Interviewer: The target, from Methanobrevibacter arboriphilus coenzyme F420H(2) oxidase (FprA), is: VTIVYDTMHYSTQKMAHEIAEGIMAEGYDVEMFFLHEDERSEIVKSILDSKAIAIGAPTINDEPYPSIGDLMYYLKGLRFERTGIKRKAVTFGSMGGKGGTPASLGKDLGEYGFDVVDTCEVYYVPDEEENKACFKLGQKLVEEAKKI

The starting antibody Fv is: VH: QVQLVQSGAEVKKPGASVKVSCKASGYTFTHYYIHWVRQAPGQGLEWMGRINPSSGSTKYAPRLQDRVTMTRDTSTSTVYMELSSLRSEDTAVYYCARGYYYGSGFDYWGQGTTVTVSS VL: DVVMTQSPLSLPVTLGQPASISCKSSQSLVYSDGNTYLNWFQQRPGQSPRRLIYKVSNRDSGVPDRFSGSGSGTDFTLKISRVEAEDVGVYYCMQGTHFPYTFGQGTRLEIK

Computed backbone of the complex, before any changes:
């Protein structure tokens, strides 16, 4: 399973960590990538080798970060619908205002050939219940991926 | 408690290689990058590179790219840094450090490993 | 590589007096996300470095409020409002905006 995220703040990274813990609790390996530090070619290679992905970004001024947009544009060009495998996906993020980035990313991934099974969005910093929800999201992603 | 514990001091001859370990505890190993920074005697700090312990993906300072290799073992929560073709100017204290965001520095550091390269 | 230039390189200070350390970069440290990744580290004698300040002005947990960071673009300052004996050591600025990460030369703070 491949997790890719971007963040300016601790919140989205915390969510990514909780999702990863949920995946690892099911006995699966996770490759995590932070868009500002990791190379896009390695991220794409990991996605191509995976049956399941999680993509996260914060909502800043009600818009996703440019680095996420760049990755999404690249994924669009790869035509995943042609691979014969409908990979599972979740999206996540934190917000300080209007929100909606996880839903928007999910819509785009669906158009690119992914089966988006759920989203998770929190206000500012995830509380204890929201942390548990991210953990369960990771578990759900694995459960859906096993059906492939 | 977050801890990074490094392997002990090494004395090497020019042309040899050294492999320094950094064992992490107190947190989920795969959630944070591990960076390596070295400090020659009486000198400043030099960033050498970093590894993503989740994927094994690496990024090295261009000056060291041809001689440095970073690896990890997720089963032991350990990162390794290997520096080959050692020269006297590689004599330094080598630190591993945990990174959170790219660019924001390092919040926890290992105790340092002294590597001495002498004839 | 971005060159980070600290001044002064040696800073003898009387106990209880203020101290100020300058760090200048050869390029703007403003990243495309709007953040400025300029960090300050302290290395006490015989110890590993410790982060004091990240993103120009944010103090790390456990760092006394007598430490403050400021600046923008290419010019940055670390200030200690009242120097204490435990502040002896070497202070480094580091930029994390441009690859590879680079440090300043260090400023050795000593009590005179």
């Amino acid at each position: 399973v491949t997790i890719v995220y971007d963040t300016m703040h601790y919140s989205t990274q915390k969510m990514a960590h909780e999702i990863a813990e949920g995946i690892m609790a099911e006995g699966y390996d996770v490759e995590m990538f932070f868009l500002h530090e990791d190379e896009r070619s390695e991220i794409v290679k990991s996605i191509l080798d995976s049956k399941a992905i999680a993509i996260g970004a914060p909502t800043i001024n009600d818009e996703p970060y440019p680095s996420i947009g760049d990755l999404m544009y690249y994924l669009k060009g790869l035509r995943f619908e042609r691979t014969g495998i409908k990979r599972k996906a979740v999206t996540f993020g934190s917000m300080g205002g209007k929100g909606g980035t996880p839903a928007s990313l999910g819509k785009d991934l669906g158009e690119y050939g992914f089966d988006v099974v759920d989203t998770c969005e929190v206000y500012y910093v995830p509380d204890e219940e929201e942390n548990k929800a991210c953990f369960k999201l990771g578990q759900k992603l694995v459960e859906e991926a096993k059906k492939i | 408690q977050v801890q990074l514990v490094q392997s002990g001091a090494e004395v090497k001859k020019p042309g040899a290689s050294v492999k320094v370990s950094c064992k992490a505890s107190g947190y989920t190993f795969t959630h944070y990058y591990i960076h390596w920074v070295r400090q020659a005697p009486g000198q400043g700090l030099e960033w050498m590179g970093r590894i993503n312990p989740s994927s094994g993906s690496t990024k090295y300072a261009p000056r060291l790219q041809d001689r440095v290799t970073m690896t990890r073992d997720t089963s032991t929560s350990t990162v390794y840094m290997e520096l080959s073709s050692l020269r006297s100017e590689d004599t330094a204290v080598y630190y591993c450090a945990r990174g959170y965001y790219y660019g924001s520095g390092f919040d926890y550091w290992g105790q340092g490993t002294t590597v001495t390269v002498s004839s | 590589d971005v060159v980070m230039t600290q001044s002064p390189l040696s800073l003898p200070v009387t106990l209880g007096q203020p101290a100020s350390i300058s760090c200048k970069s050869s390029q703007s440290l403003v990243y495309s996300d709007g953040n400025t990744y300029l960090n300050w580290f302290q290395q006490r004698p015989g110890q590993s470095p410790r982060r004091l300040i990240y993103k120009v002005s944010n103090r790390d947990s456990g760092v006394p409020d007598r430490f403050s960071g400021s600046g923008s673009g290419t010019d940055f300052t670390l200030k200690i409002s009242r120097v204490e004996a435990e502040d002896v050591g070497v202070y480094y600025c580091m930029q994390g905006t441009h690859f590879p990460y680079t440090f300043g030369q260090g400023t050795r703070l000593e009590i005179k």

Where is the site?

Designer: It spans the target's D6–Y10 stretch, a helix carrying Q13, H17 and E21, a strand ending at F34, the acidic H36–E39 loop, and nearby I60 and Y65. Antibody residues are marked HC or LC for heavy or light chain, numbered sequentially along each; unmarked residues are the target's. All structures and outcomes come from comparing predictions, not from measurement.

Interviewer: Does HC Y32→L/HC Y102→E/LC Y31→Q make a better or worse binder?

Designer: Neither; the prediction stays equally poor. Three loop tyrosines go, but neither version docks convincingly, so there are no contacts to interpret. The start remains the template, our running best.

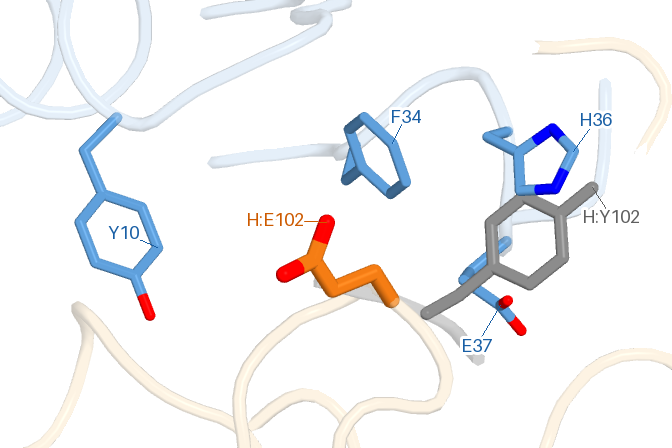
HC Y102→E is shown near Y10, F34, H36 and E37, with the old side chain gray, the new orange and target residues blue. Throughout, dashed lines are the polar contacts of just the one model drawn; a bond that most other predictions lack is treated as absent in the text.

Interviewer: Is HC G99→F/Y100→G/G103→D/G105→S an upgrade or a downgrade?

Designer: A sideways move in predicted binding, though it becomes the template. Redistributing bulk and flexibility along CDR-H3 still gives no reliable placement.

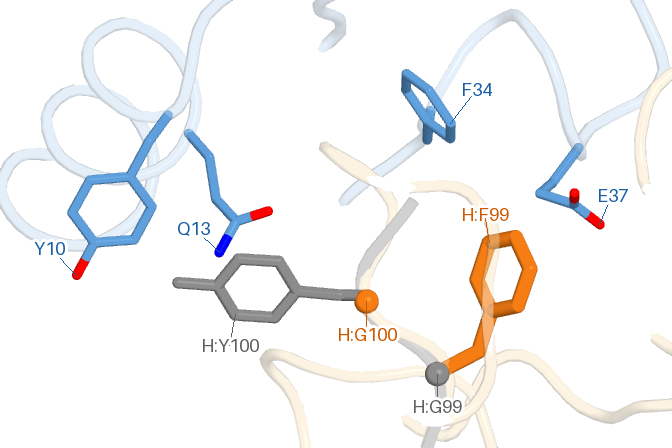
HC G99→F/Y100→G appears with Y10, Q13, F34 and E37.

Interviewer: With HC H31→F/Y33→F/N52→Y/S55→Y, does the binder become less sticky?

Designer: No, it is modelled as equally poor. Making CDR-H1 and CDR-H2 more hydrophobic leaves the docking unresolved, and the template stays.

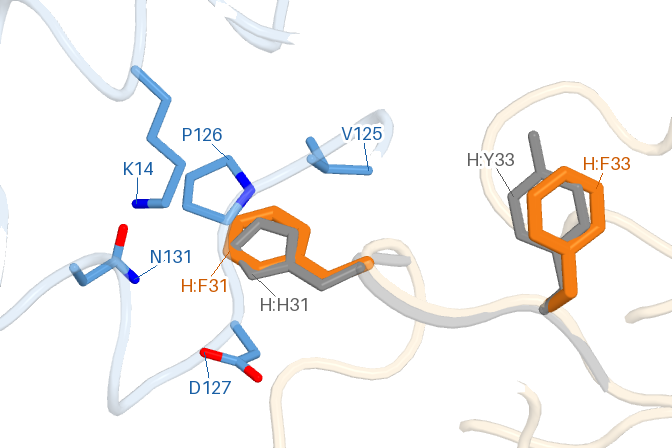
HC H31→F/Y33→F appears near K14, V125, P126 and D127, with the old binder overlaid on the new pose.

Interviewer: Does HC F99→V/G100→Y/Y102→G/D103→S/S104→G make it bind better?

Designer: Yes, predicted binding goes up, and this becomes the template. A credible pose emerges. The restored HC Y100 rests against Y10 and hydrogen-bonds to it, while its backbone bonds to Q13. HC S103 hydrogen-bonds to H36 and E37, where the previous aspartate might have been repelled by the acidic loop. The new glycines only graze F34 and E37, and HC V99 has no lasting contact. No single substitution can take the credit.

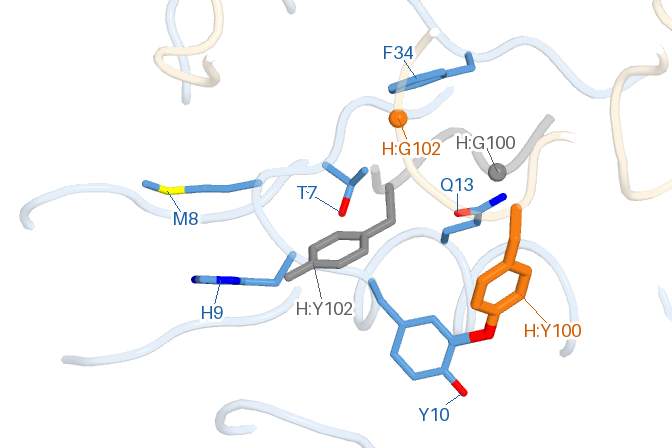
HC G100→Y/Y102→G is shown with T7–Y10, Q13 and F34.

Interviewer: Does HC Y100→S retain, exceed or fall short of the template's binding?

Designer: It retains it in the prediction, and is not adopted. The ring's contacts with Y10 disappear, but the backbone bond to Q13 survives, and HC Y101 and LC Y54 gain hydrogen bonds to Y10. Those neighbours apparently compensate.

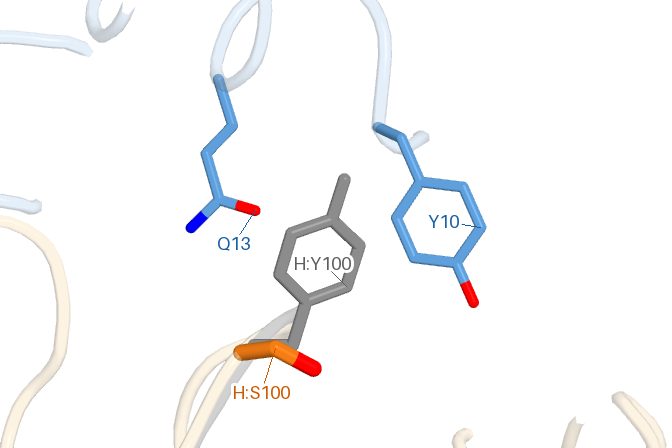
HC Y100→S is shown beside Y10 and Q13.

Interviewer: Is the binder better or worse with HC G102→W/HC S103→G/LC D33→Y?

Designer: Worse, as computed, so the template stands. HC S103 gives up its bonds to H36 and E37, and the whole pose becomes uncertain, even though a like-charge pairing of LC D33 with D6 is removed. Without dependable new contacts, the cause is unclear.

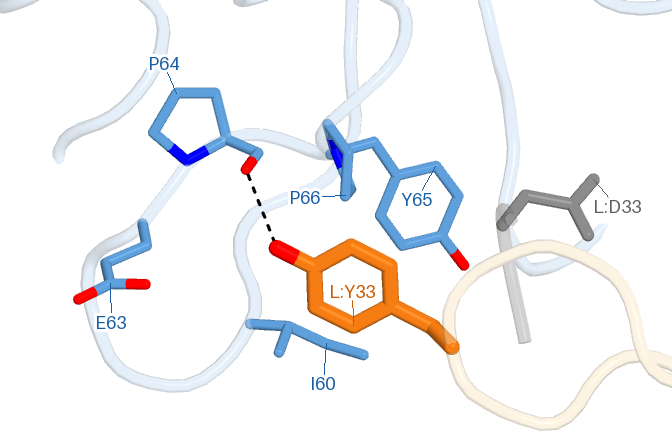
LC D33→Y appears near I60 and E63–P66, with the old binder overlaid on the new pose.

Interviewer: Is LC S32→I an upgrade or a downgrade?

Designer: Neither, by prediction, and it is set aside. Serine brushes Y65, P66 and S67, whereas isoleucine settles against the nonpolar P66. HC T28 also reaches M24, but lost packing on E31 and Y10 may cancel these gains.

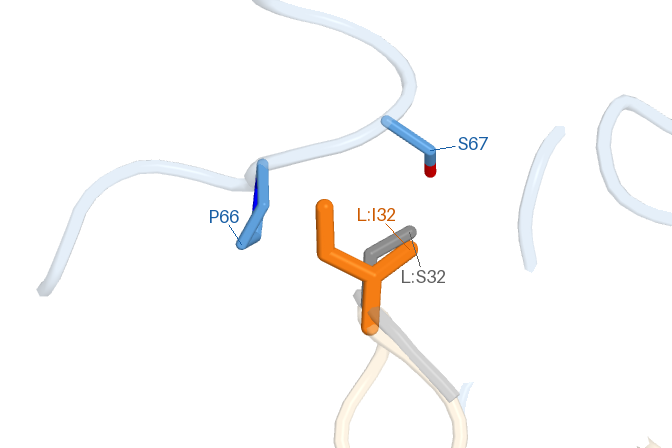
LC S32→I is shown beside P66 and S67.

Interviewer: Does HC G102→W/HC G104→S/LC F99→R make it less sticky?

Designer: No, it is predicted to be stickier, and becomes the template. Where glycine skimmed F34, HC W102 lies against Y10, its backbone bonding to Q13. LC R99 forms a salt bridge with E37, where phenylalanine had no stable contact. HC S104 sits clear of the target, and HC S103 releases H36. Added aromatic surface and a complementary charge could both help, but this round cannot separate them.

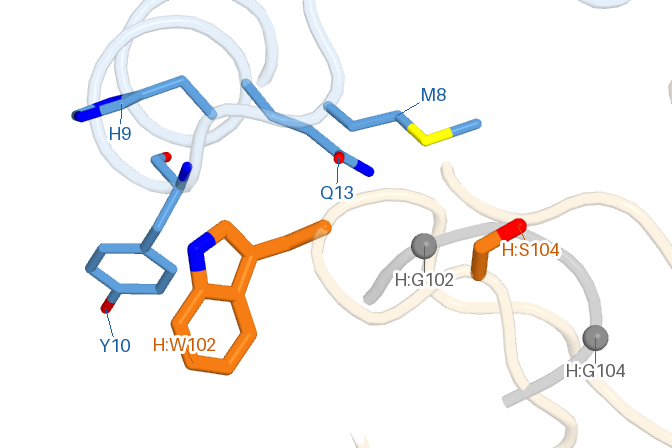
HC G102→W/G104→S appears near M8–Y10 and Q13, with the old binder overlaid on the new pose.

Interviewer: Does HC S105→G improve binding?

Designer: No, computed binding stays about the same, and the template keeps serine. Neither residue engages the target. Nearby, HC Y101 trades packing on F34 for Y10.

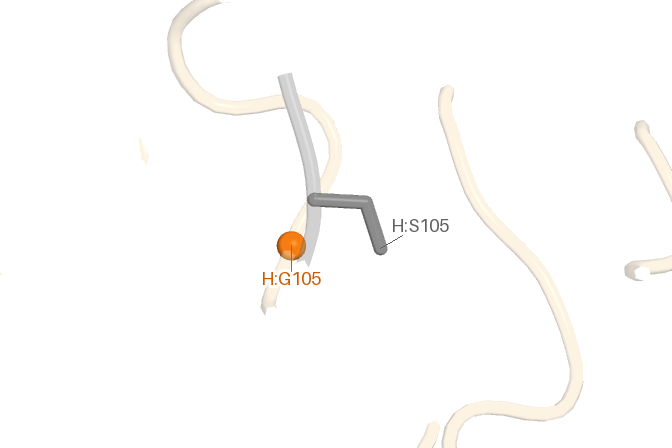
HC S105→G is shown with no target residue close enough to draw.

Interviewer: How does HC S103→G/LC D33→Y/LC K55→E compare with the template?

Designer: It exceeds the template's predicted binding and replaces it. LC D33 lay against Y65; the tyrosine hydrogen-bonds to D6 and nestles against T7, M8 and I60. A neutral ring with a hydroxyl plausibly suits this partly acidic, partly greasy patch. HC W102 also gains packing on F34. The other two positions make no persistent contact before or after, though they may contribute indirectly.

HC W102, HC G103 and LC Y33 together fare worse in round six. Here they have HC S104, LC R99 and LC E55 alongside, so context evidently matters.

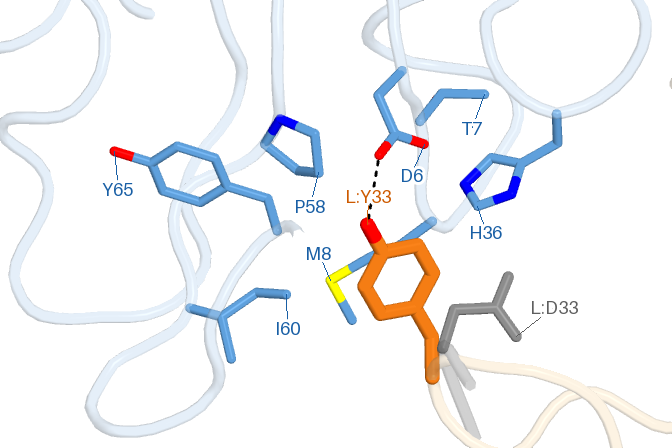
LC D33→Y is shown among D6, T7, M8, I60 and Y65.

Interviewer: Does HC Y100→S/HC S105→G/LC R59→L give a better or worse binder?

Designer: A comparable one in the model, so nothing carries forward. HC position 100 keeps its backbone bond to Q13, again suggesting that the ring is dispensable. The other two positions stay off the target.

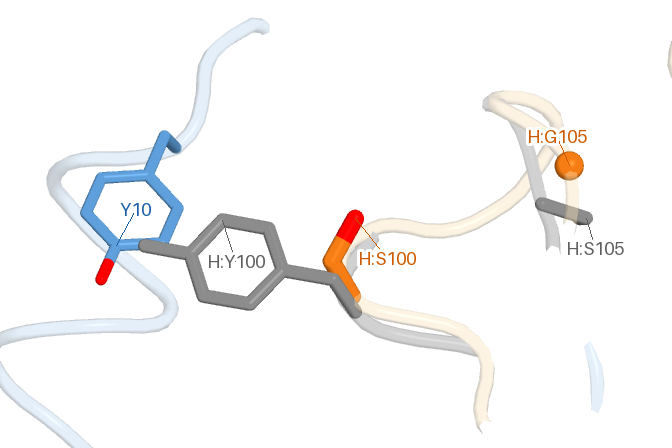
HC Y100→S/S105→G is shown with Y10.

Interviewer: Is HC S55→G/HC S105→G/LC R59→L an upgrade or a downgrade?

Designer: A predicted downgrade, and it is dropped. HC S55 fits against E31 and F33, while glycine hardly reaches E31. Farther away, LC Y33 loses T7 and I60, and LC N35 loses its bond to the M8 backbone. The other two substitutions are tolerated in the previous round, so losing HC S55 is the likeliest cause.

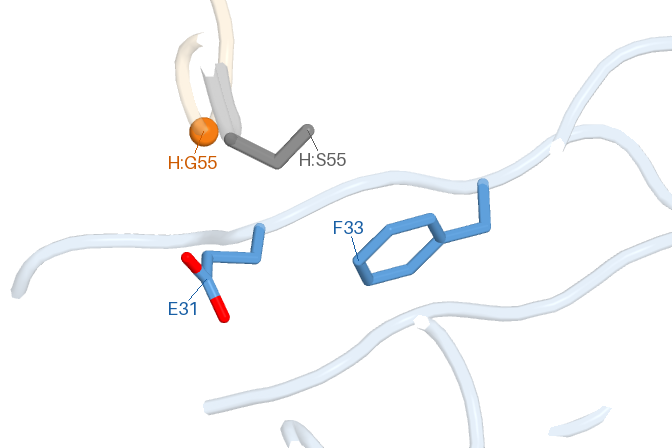
HC S55→G is shown beside E31 and F33.

Interviewer: With HC R50→S/HC W102→T/LC Y33→W, is it less sticky?

Designer: Yes, it is expected to be, and the template holds. HC R50 forms salt bridges with E37 and D38, which serine cannot replace. HC W102 covers F34 and hydrogen-bonds to E37, whereas threonine merely grazes F34. LC W33 lacks tyrosine's bond to D6 and lies along I60 and E63–P66. Any of these changes could account for the decline.

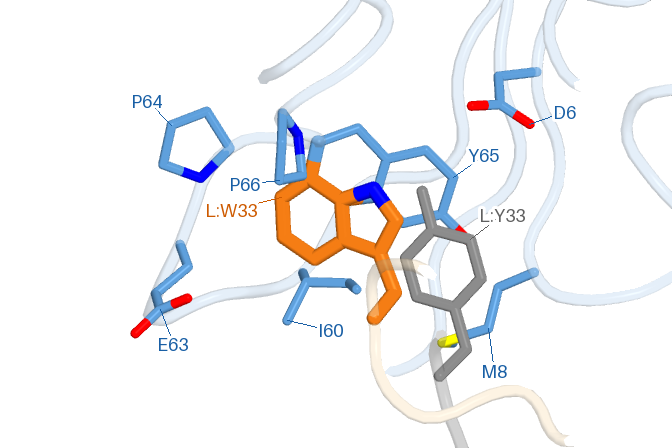
LC Y33→W is shown with D6, M8, I60 and E63–P66.

Interviewer: Does HC V99→R/HC S105→G/LC R59→L bind better?

Designer: No, predicted binding falls, and the template is unchanged. None of these positions holds the target before or after. Contacts shift elsewhere: some form, but HC H31 loses M32, HC K59 loses the E37 backbone and HC Y101 loses Y10. Since its companions are tolerated in round eleven, the bulky, charged arginine may be disturbing CDR-H3, though the contacts do not establish that.

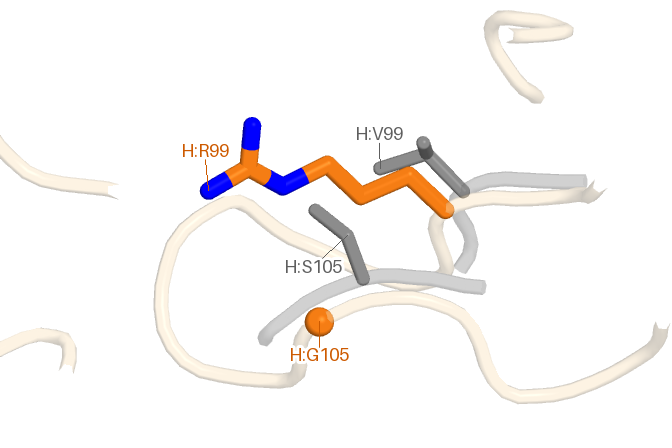
HC V99→R/S105→G is shown with no target residue close enough to draw.

Interviewer: Which design is best overall?

Designer: The one from round ten, predicted to be far better than the start, with moderate confidence in its interface. Its net substitutions are HC G99→V/Y102→W/G105→S and LC D33→Y/K55→E/F99→R, giving: VH: QVQLVQSGAEVKKPGASVKVSCKASGYTFTHYYIHWVRQAPGQGLEWMGRINPSSGSTKYAPRLQDRVTMTRDTSTSTVYMELSSLRSEDTAVYYCARVYYWGSSFDYWGQGTTVTVSS VL: DVVMTQSPLSLPVTLGQPASISCKSSQSLVYSYGNTYLNWFQQRPGQSPRRLIYEVSNRDSGVPDRFSGSGSGTDFTLKISRVEAEDVGVYYCMQGTHRPYTFGQGTRLEIK

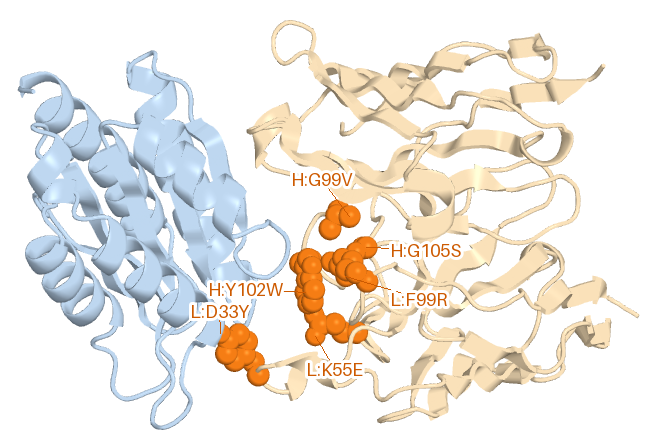
The final complex shows the target in pale blue, the binder in pale orange and side chains that differ from the start as orange spheres.

Interviewer: What does this target want from a binder?

Designer: The predictions favor positive side chains facing the acidic loop: HC R50 at E37 and D38, LC R99 at E37, and HC K59 at E39. They favor aromatics that also hydrogen-bond: HC W102 by F34 and E37, HC Y33 by D38, HC Y101 along T7–Y10, LC Y31 at H36, and LC Y33 between D6 and I60. HC H31 meets the helix at H17 and E21, while small, polar HC N52, S54 and S55 line the strand.

HC position 100 accepts tyrosine or serine, and HC position 105 serine or glycine. Judging from combined substitutions, the predictions discourage glycine at HC position 55, arginine at HC position 99, and shrinking HC R50 and HC W102 while enlarging LC Y33.